User: The target is a Lin0512 family protein from Halomonas, possibly just one domain: MAEKRLILAMGSGHAGLHEGYTQAARHAVHDALSHSSLALFQSLKLDERQARTEVTIGVQQPDSIDEQAIISEFATGEVSVTVRHGGLDVQETDGSPSRLVAAAAVAVFLTT

The starting binder is a nanobody: EVQLVESGGGLVQAGGSLRLSCAASGRTLSTLAVGWFRQAPGKERTFVARIKARDDFTYYADSVKGRFTISRDNAKNTVYLQMNSLKPEDTAIYYCAALGSRLLVDEYDYWGQGTQVTVSS

Predicted structure:
């Protein structure tokens, strides 16, 4: 039985300082999949419940991410999350932080 | 068409417990992601707990972790919310919602009418 990568998508998201990096990461995952995942599964008549998804999140403070929250953004399928240093927070002109940023890479695999 | 019906709400004293039920007609809940939400008077509806389709992964809002447990009984086509150590702040209308087969959780497709939970001190 072989796995094939059906989707490789990238996205970014941001959040206010009080919302935290996990919220930015949620937005990044949704951004990554907003353009491709539904259309592909519908056109190929594939079952999302059979998908295995690998999520890589990049943020300036990786230890701040609640990985379970990221997994919970997926309605079905097996999901694994890896968090790494990345992202690029937005600063005000005086250098103080204003928004937290996350990058996401989402790879979706199907097995038969 | 899927209809969701919540039950089990009521009046309970602080520290008490209640178990809410969400029963579905027309479709098997085991194929759906199911969430519980609550709305206190004058406030926006907020997330409480979710159970994923298929693998039954659960996730909770911070305010209820350790006190509430979401579970599914496929034989009864019912999802439960066990609420322990209830606080007055838990007073709200509780809603059950379900999402069809999709990869990401976004807008829930089906909503119940809600059940009132009132926690008195």
């Amino acid at each position: 039985m072989a796995e094939k990568r059906l989707i490789l998508a990238m996205g970014s998201g941001h959040a206010g300082l009080h919302e935290g990096y996990t919220q930015a990461a949620r937005h990044a995952v949704h951004d990554a999949l907003s353009h491709s995942s539904l259309a592909l599964f519908q056109s190929l008549k594939l079952d999302e419940r059979q998908a295995r998804t690998e999520v890589t999140i990049g943020v300036q403070q990786p230890d701040s991410i609640d990985e379970q929250a990221i997994i919970s953004e997926f309605a079905t399928g097996e999901v694994s999350v890896t968090v790494r240093h990345g992202g690029l927070d937005v600063q005000e002109t005086d250098g103080s932080p204003s928004r937290l940023v996350a990058a996401a890479a989402v790879a979706v695999f199907l097995t038969t | 068409e899927v209809q969701l019906v919540e039950s089990g709400g009521g009046l309970v004293q602080a520290g008490g417990s209640l178990r809410l039920s969400c029963a579905a007609s027309g479709r098997t809940l085991s194929t759906l992601a199911v969430g519980w939400f609550r709305q206190a008077p004058g406030k926006e509806r907020t997330f409480v707990a979710r159970i994923k389709a298929r693998d039954d992964f659960t996730y909770y809002a911070d305010s209820v972790k350790g006190r509430f447990t979401i579970s599914r009984d496929n034989a009864k086509n019912t999802v439960y919310l066990q609420m322990n150590s209830l606080k007055p702040e838990d007073t709200a209308i509780y809603y059950c919602a379900a999402l069809g087969s999709r990869l990401l959780v976004d807008e829930y497709d089906y909503w119940g009418q809600g059940t009132q939970v009132t926690v008195s001190s």

How does it sit?

Advisor: Structures and binding effects here are all computed by a model, not measured. Numbering is sequential along each chain, not antibody-style.

The nanobody surrounds the target's helix end and loop, from Q68 to G77. In CDR2, binder R50 forms a salt bridge with target E73, while F57 and Y59 lie against the helix. Binder A53 and V105 make backbone hydrogen bonds to target A75 and E73, and CDR3's L103 and L104 cover target F74. The best design so far is the reference, beginning with this one.

User: How would binding shift with K52W+Y59L+R102Y?

Advisor: It would likely weaken sharply, and no reliable pose emerges. Binder K52 loses the amine that bonds to target G77's backbone, and Y59 the hydroxyl that bonds to target R26 and D66. Either loss could matter.

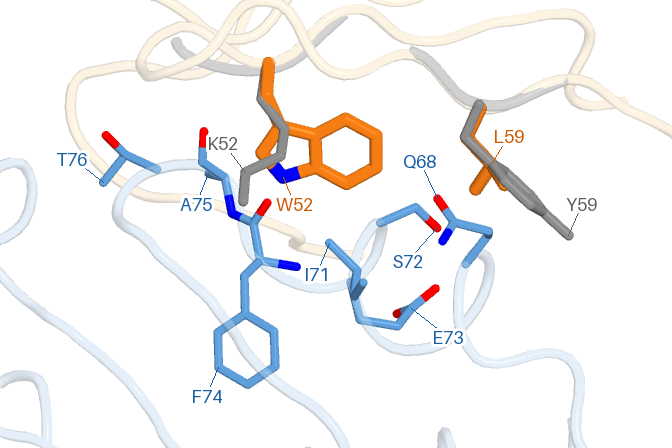
K52W+Y59L overlaid on the earlier pose near target Q68 and I71–T76, with old side chains gray, new ones orange and target residues blue. Dashes in these pictures mark polar contacts in a single prediction; only those that persist from model to model count as bonds in the text.

User: Is the effect of K52R+R102K on affinity positive, negative or null?

Advisor: Positive, as predicted, making this the reference. Binder R52 keeps the hydrogen bond to target G77's backbone and adds one to F74's, plausibly because arginine offers more donors. In CDR3, K102's backbone bonds to target E48, which R102 only grazed.

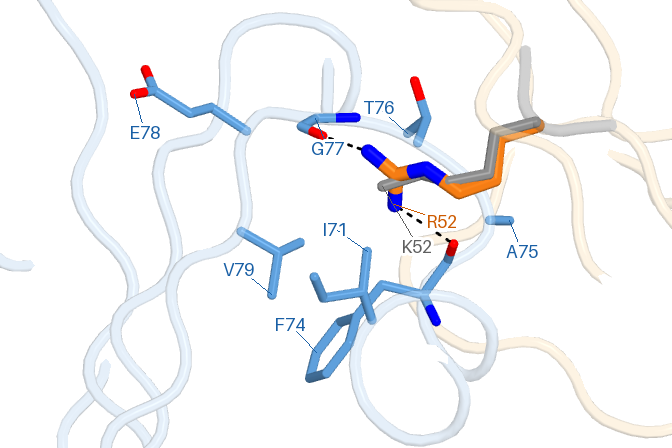
K52R beside target I71 and F74–V79.

User: True or false: R52N+S101K makes it a weaker binder.

Advisor: True, it is predicted to be far weaker, with no dependable pose. Asparagine may be too short to reach the target backbone as binder R52 does, though the lysine near target E48 could share the blame.

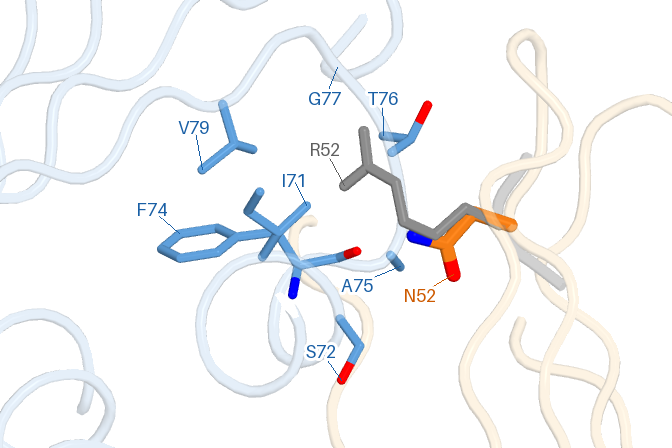
R52N overlaid on the earlier pose near target I71 and F74–G77.

User: True or false: with T31D+R54Y+S101G, it no longer binds as well as the reference.

Advisor: False; predicted binding improves, and all three swaps carry forward. Binder Y54 still leans on target R49 but drops the backbone hydrogen bond, while D31 gives up T31's contact there. Less positive charge near that arginine may help. Binder G101's backbone bonds to target E48, and R52 gains a bond to target I71's backbone.

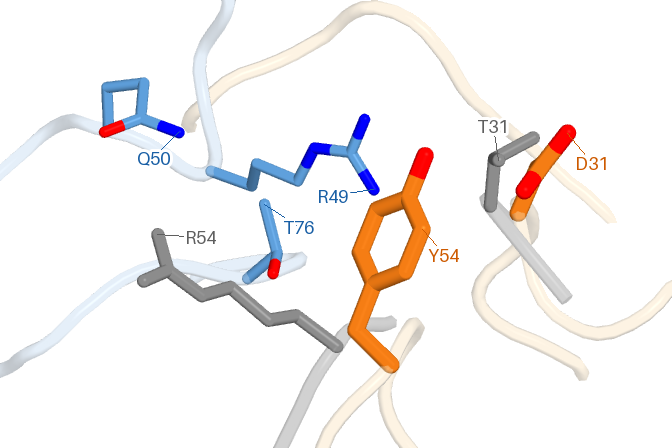
R54Y+T31D near target R49, Q50 and T76.

User: Does R50S+F57Y improve, impair or maintain binding?

Advisor: It likely impairs it. Serine at binder 50 loses both the salt bridge with target E73 and the hydrogen bonds to S72, the probable cost. Binder Y57 still rests on target Q68 and I71, but leaves S72.

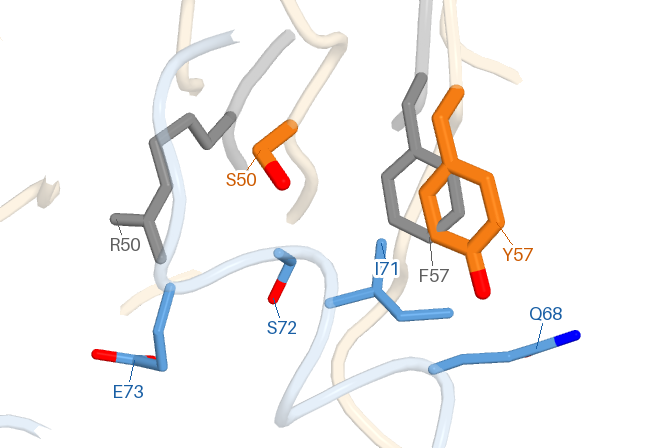
F57Y+R50S against target Q68 and I71–E73.

User: Is the K102T+V105P variant a stronger binder?

Advisor: No, it is predicted to be much weaker. Proline has no backbone NH, and binder 105 loses its backbone hydrogen bond to target E73, a plausible cause. Binder T102 merely brushes the target, as K102 does in the reference. A new bond from binder D106 to target H30 doesn't compensate.

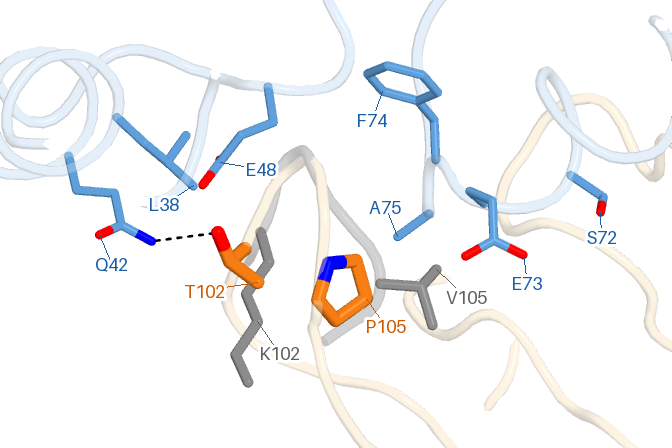
V105P+K102T near target L38, Q42, E48 and S72–A75.

User: What would R52Y+Y59H+V105S do to binding?

Advisor: It would probably weaken greatly, and the model finds no trustworthy pose. Three binder side chains at the interface change together: R52 at the target loop, Y59 on the helix, and V105 against target E73 and A75. Their effects can't be separated.

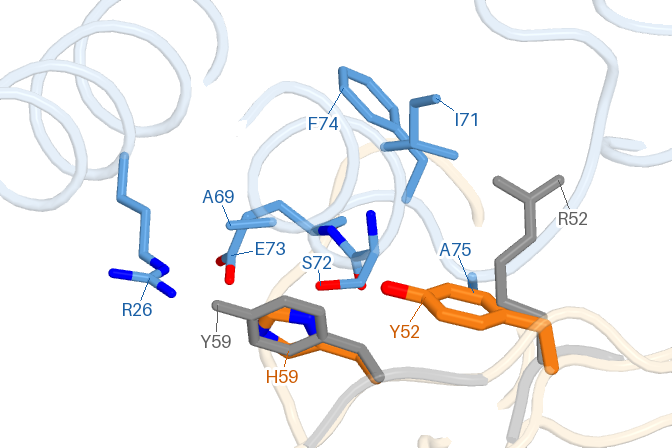
R52Y+Y59H overlaid on the earlier pose near target R26, A69 and I71–A75.

User: Is Y59H+K102R positive, negative or null for affinity?

Advisor: Negative, in the prediction. Binder H59 keeps tyrosine's packing on target Q68, A69 and S72 but not its hydrogen bonds to R26 and D66, suggesting the hydroxyl's reach matters. Binder 102 stays peripheral.

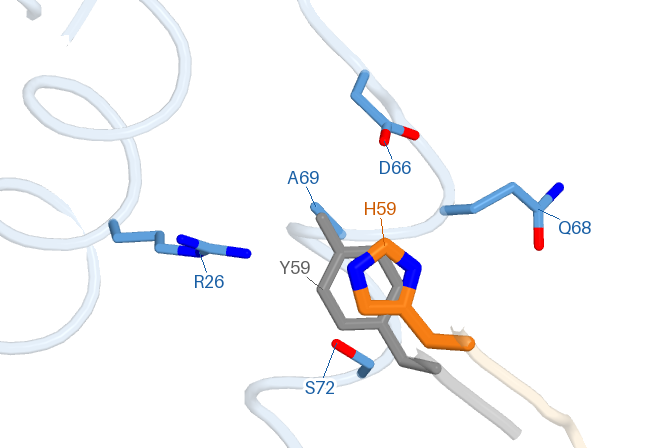
Y59H with target R26, D66, Q68, A69 and S72.

User: True or false: Y54D+D55S weakens binding.

Advisor: False, the predicted binding strengthens, and this becomes the reference. Binder D54 replaces packing with a salt bridge to target R49, while position 55 has no lasting contact either way. Binder R52 also trades its bond to target I71's backbone for one to T76's, and L103 reaches target E48.

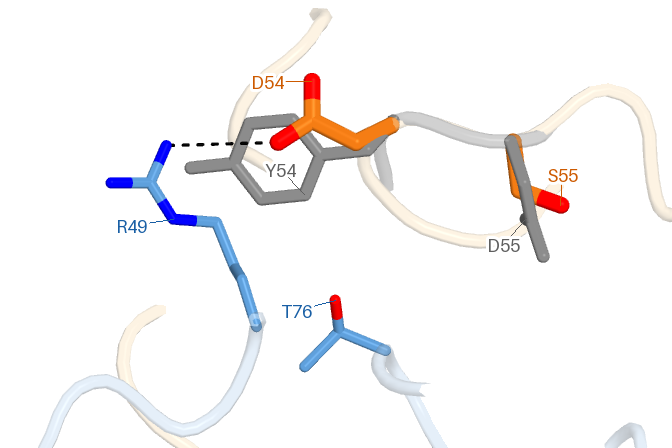
Y54D+D55S near target R49 and T76.

User: True or false: with L32F+D54Y, it binds less well than the reference.

Advisor: False; it is expected to bind about as well, and the reference stays. Binder D54 and D31 both lose salt bridges to target R49, but Y54 packs against it and hydrogen-bonds to it. Binder K65 gains a salt bridge with target D66, while F32 stays off the target. These exchanges may cancel.

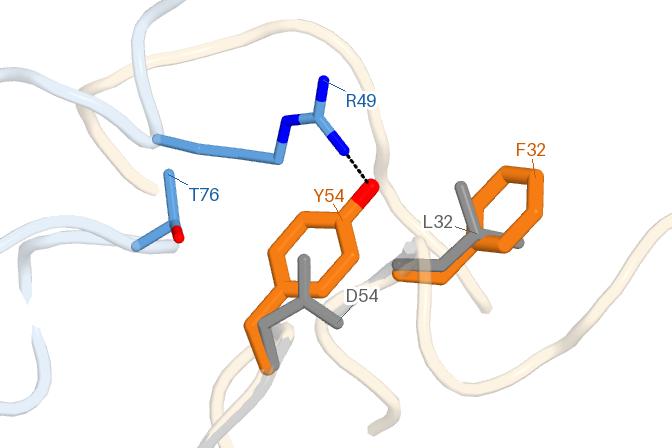
D54Y+L32F near target R49 and T76.

User: Estimate whether R52Y+L103I+L104F improves, impairs or maintains binding.

Advisor: It likely impairs it severely, leaving no credible pose. Besides removing binder R52's hydrogen bonds, it reshapes both leucines covering target L33, F74 and V108. That hydrophobic patch may be selective about shape, but the arginine's loss could suffice.

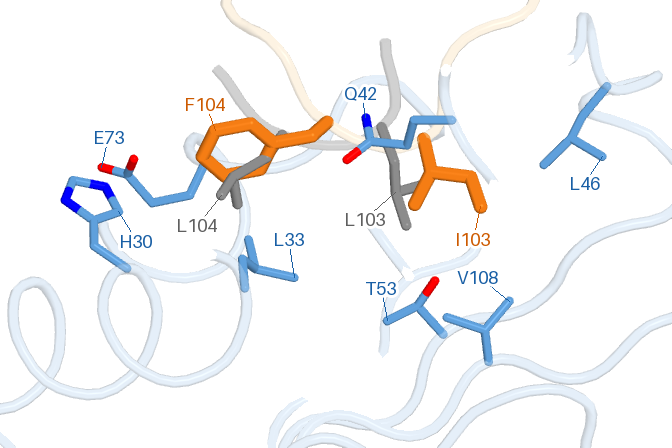
L103I+L104F near target H30, L33, E73 and V108.

User: Does T28P+D54Y+L99I make a stronger binder?

Advisor: No, predicted binding is about level, so nothing is kept. Binder 28 and 99 have no steady contact before or after. Y54 again offers target R49 packing and a hydrogen bond in place of the salt bridges, so either chemistry seems acceptable.

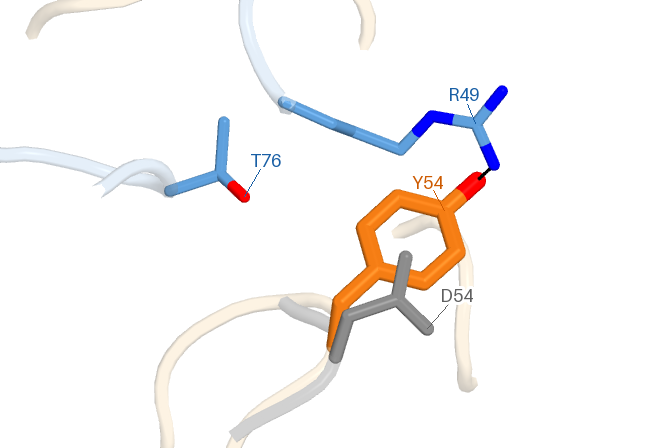
D54Y beside target R49 and T76.

User: How would binding change with K102W+D106L?

Advisor: It would likely drop steeply. Binder W102 spreads over target F41, E48, F74 and V108, and takes over L103's backbone bond to target A75. Binder G101 loses its bond to target E48, while L106 settles on target H30. The bulky ring may push CDR3 out of its favored arrangement.

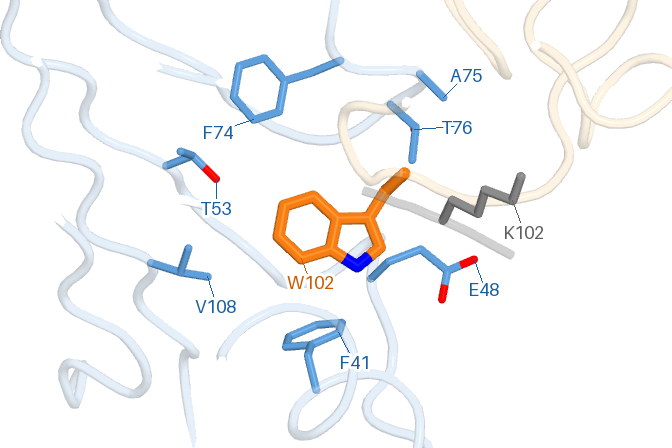
K102W among target F41, E48, F74, A75 and V108.

User: Is the effect of R52K+G101S positive, negative or null?

Advisor: Negative, by the model. Binder K52 still bonds to the backbone of target F74 and G77 but not T76, and S101 loses glycine's backbone bond to target E48. Both losses may contribute.

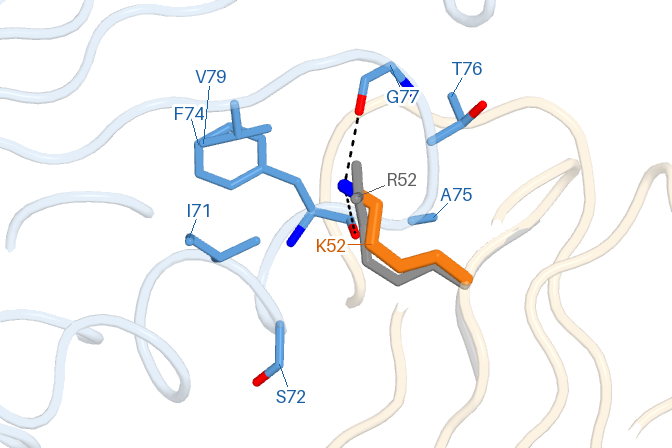
R52K beside target I71 and F74–G77.

User: True or false: R52F+Y59F gives a weaker binder.

Advisor: True, a far weaker one in the prediction, without a settled pose. Phenylalanine's side chain cannot supply the hydrogen bonds that binder R52 makes to the target loop or Y59 makes to target R26 and D66.

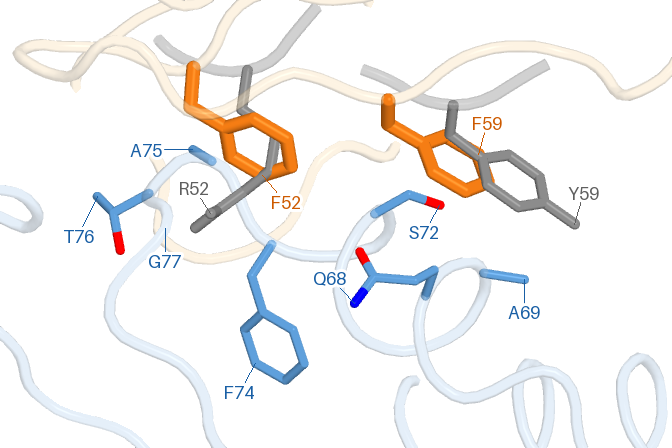
R52F+Y59F near target Q68, A69, S72 and F74–G77.

User: True or false: with R52S+G101H+L104Q, it falls short of the reference.

Advisor: True, it is expected to bind far less well, and its placement is uncertain. Binder 52 becomes short, 101 becomes bulky beside target E48, and 104 turns polar against target L33 and F74. Any of these could hurt.

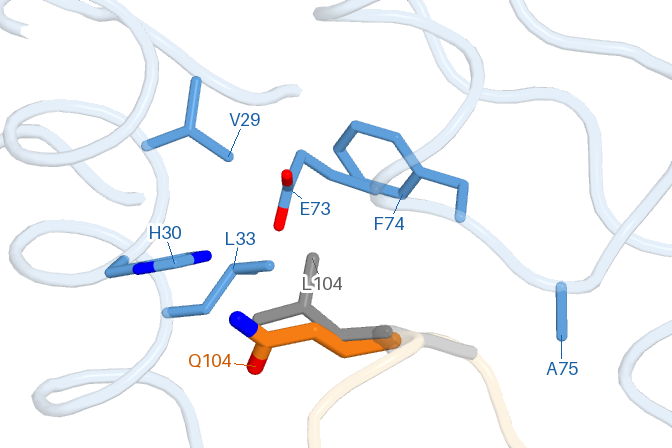
L104Q near target V29, H30, L33 and F74.

User: Does R50K+R52Y improve, impair or maintain binding?

Advisor: It likely impairs it heavily, with no convincing pose. Lysine keeps binder 50's charge but has fewer donors for target S72 and E73. Every variant with Y52 lacks a reliable pose, so lysine may not be responsible.

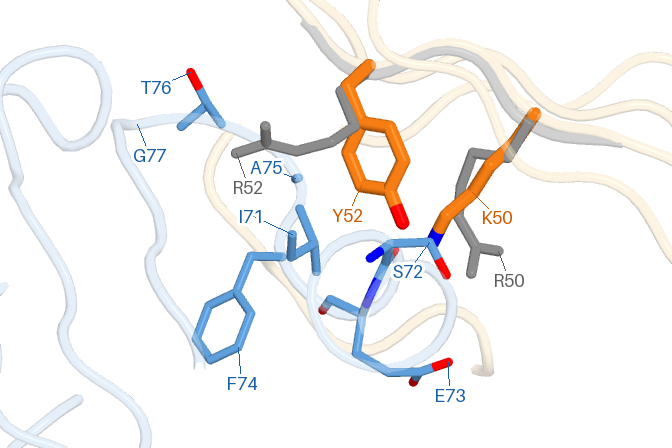
R52Y+R50K overlaid on the earlier pose near target I71–G77.

User: Which design comes out best?

Advisor: The one carrying T31D+K52R+R54D+D55S+S101G+R102K: EVQLVESGGGLVQAGGSLRLSCAASGRTLSDLAVGWFRQAPGKERTFVARIRADSDFTYYADSVKGRFTISRDNAKNTVYLQMNSLKPEDTAIYYCAALGGKLLVDEYDYWGQGTQVTVSS

It is predicted to bind far better than the start, with moderate confidence in its interface.

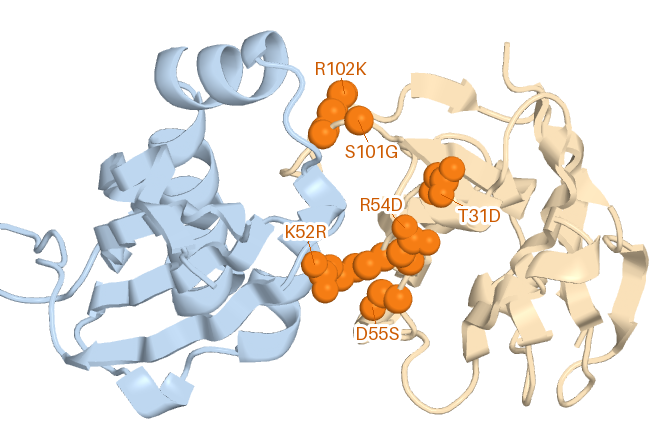
The whole final complex, with the target pale blue, the binder pale orange and side chains differing from the start as orange spheres.

User: What does this target want from a binder?

Advisor: Swaps always come in groups, so individual roles are inferred. The predictions favor arginine at binder 52, donating hydrogen bonds to the target's F74–G77 loop backbone, and arginine at 50, facing target S72 and E73. Along the helix they favor binder F57 for packing and Y59 for reaching target R26 and D66.

Opposite target R49, aspartate or tyrosine at binder 54 fares similarly, and D31 can add a salt bridge. In CDR3, the favored design has glycine at 101 beside target E48, leucines at 103 and 104 over the patch around target F74, and backbone hydrogen bonds from 103 and 105.

The predictions argue against aromatic or short side chains at binder 52, losing R50's charge or Y59's hydroxyl, tryptophan at 102 and proline at 105.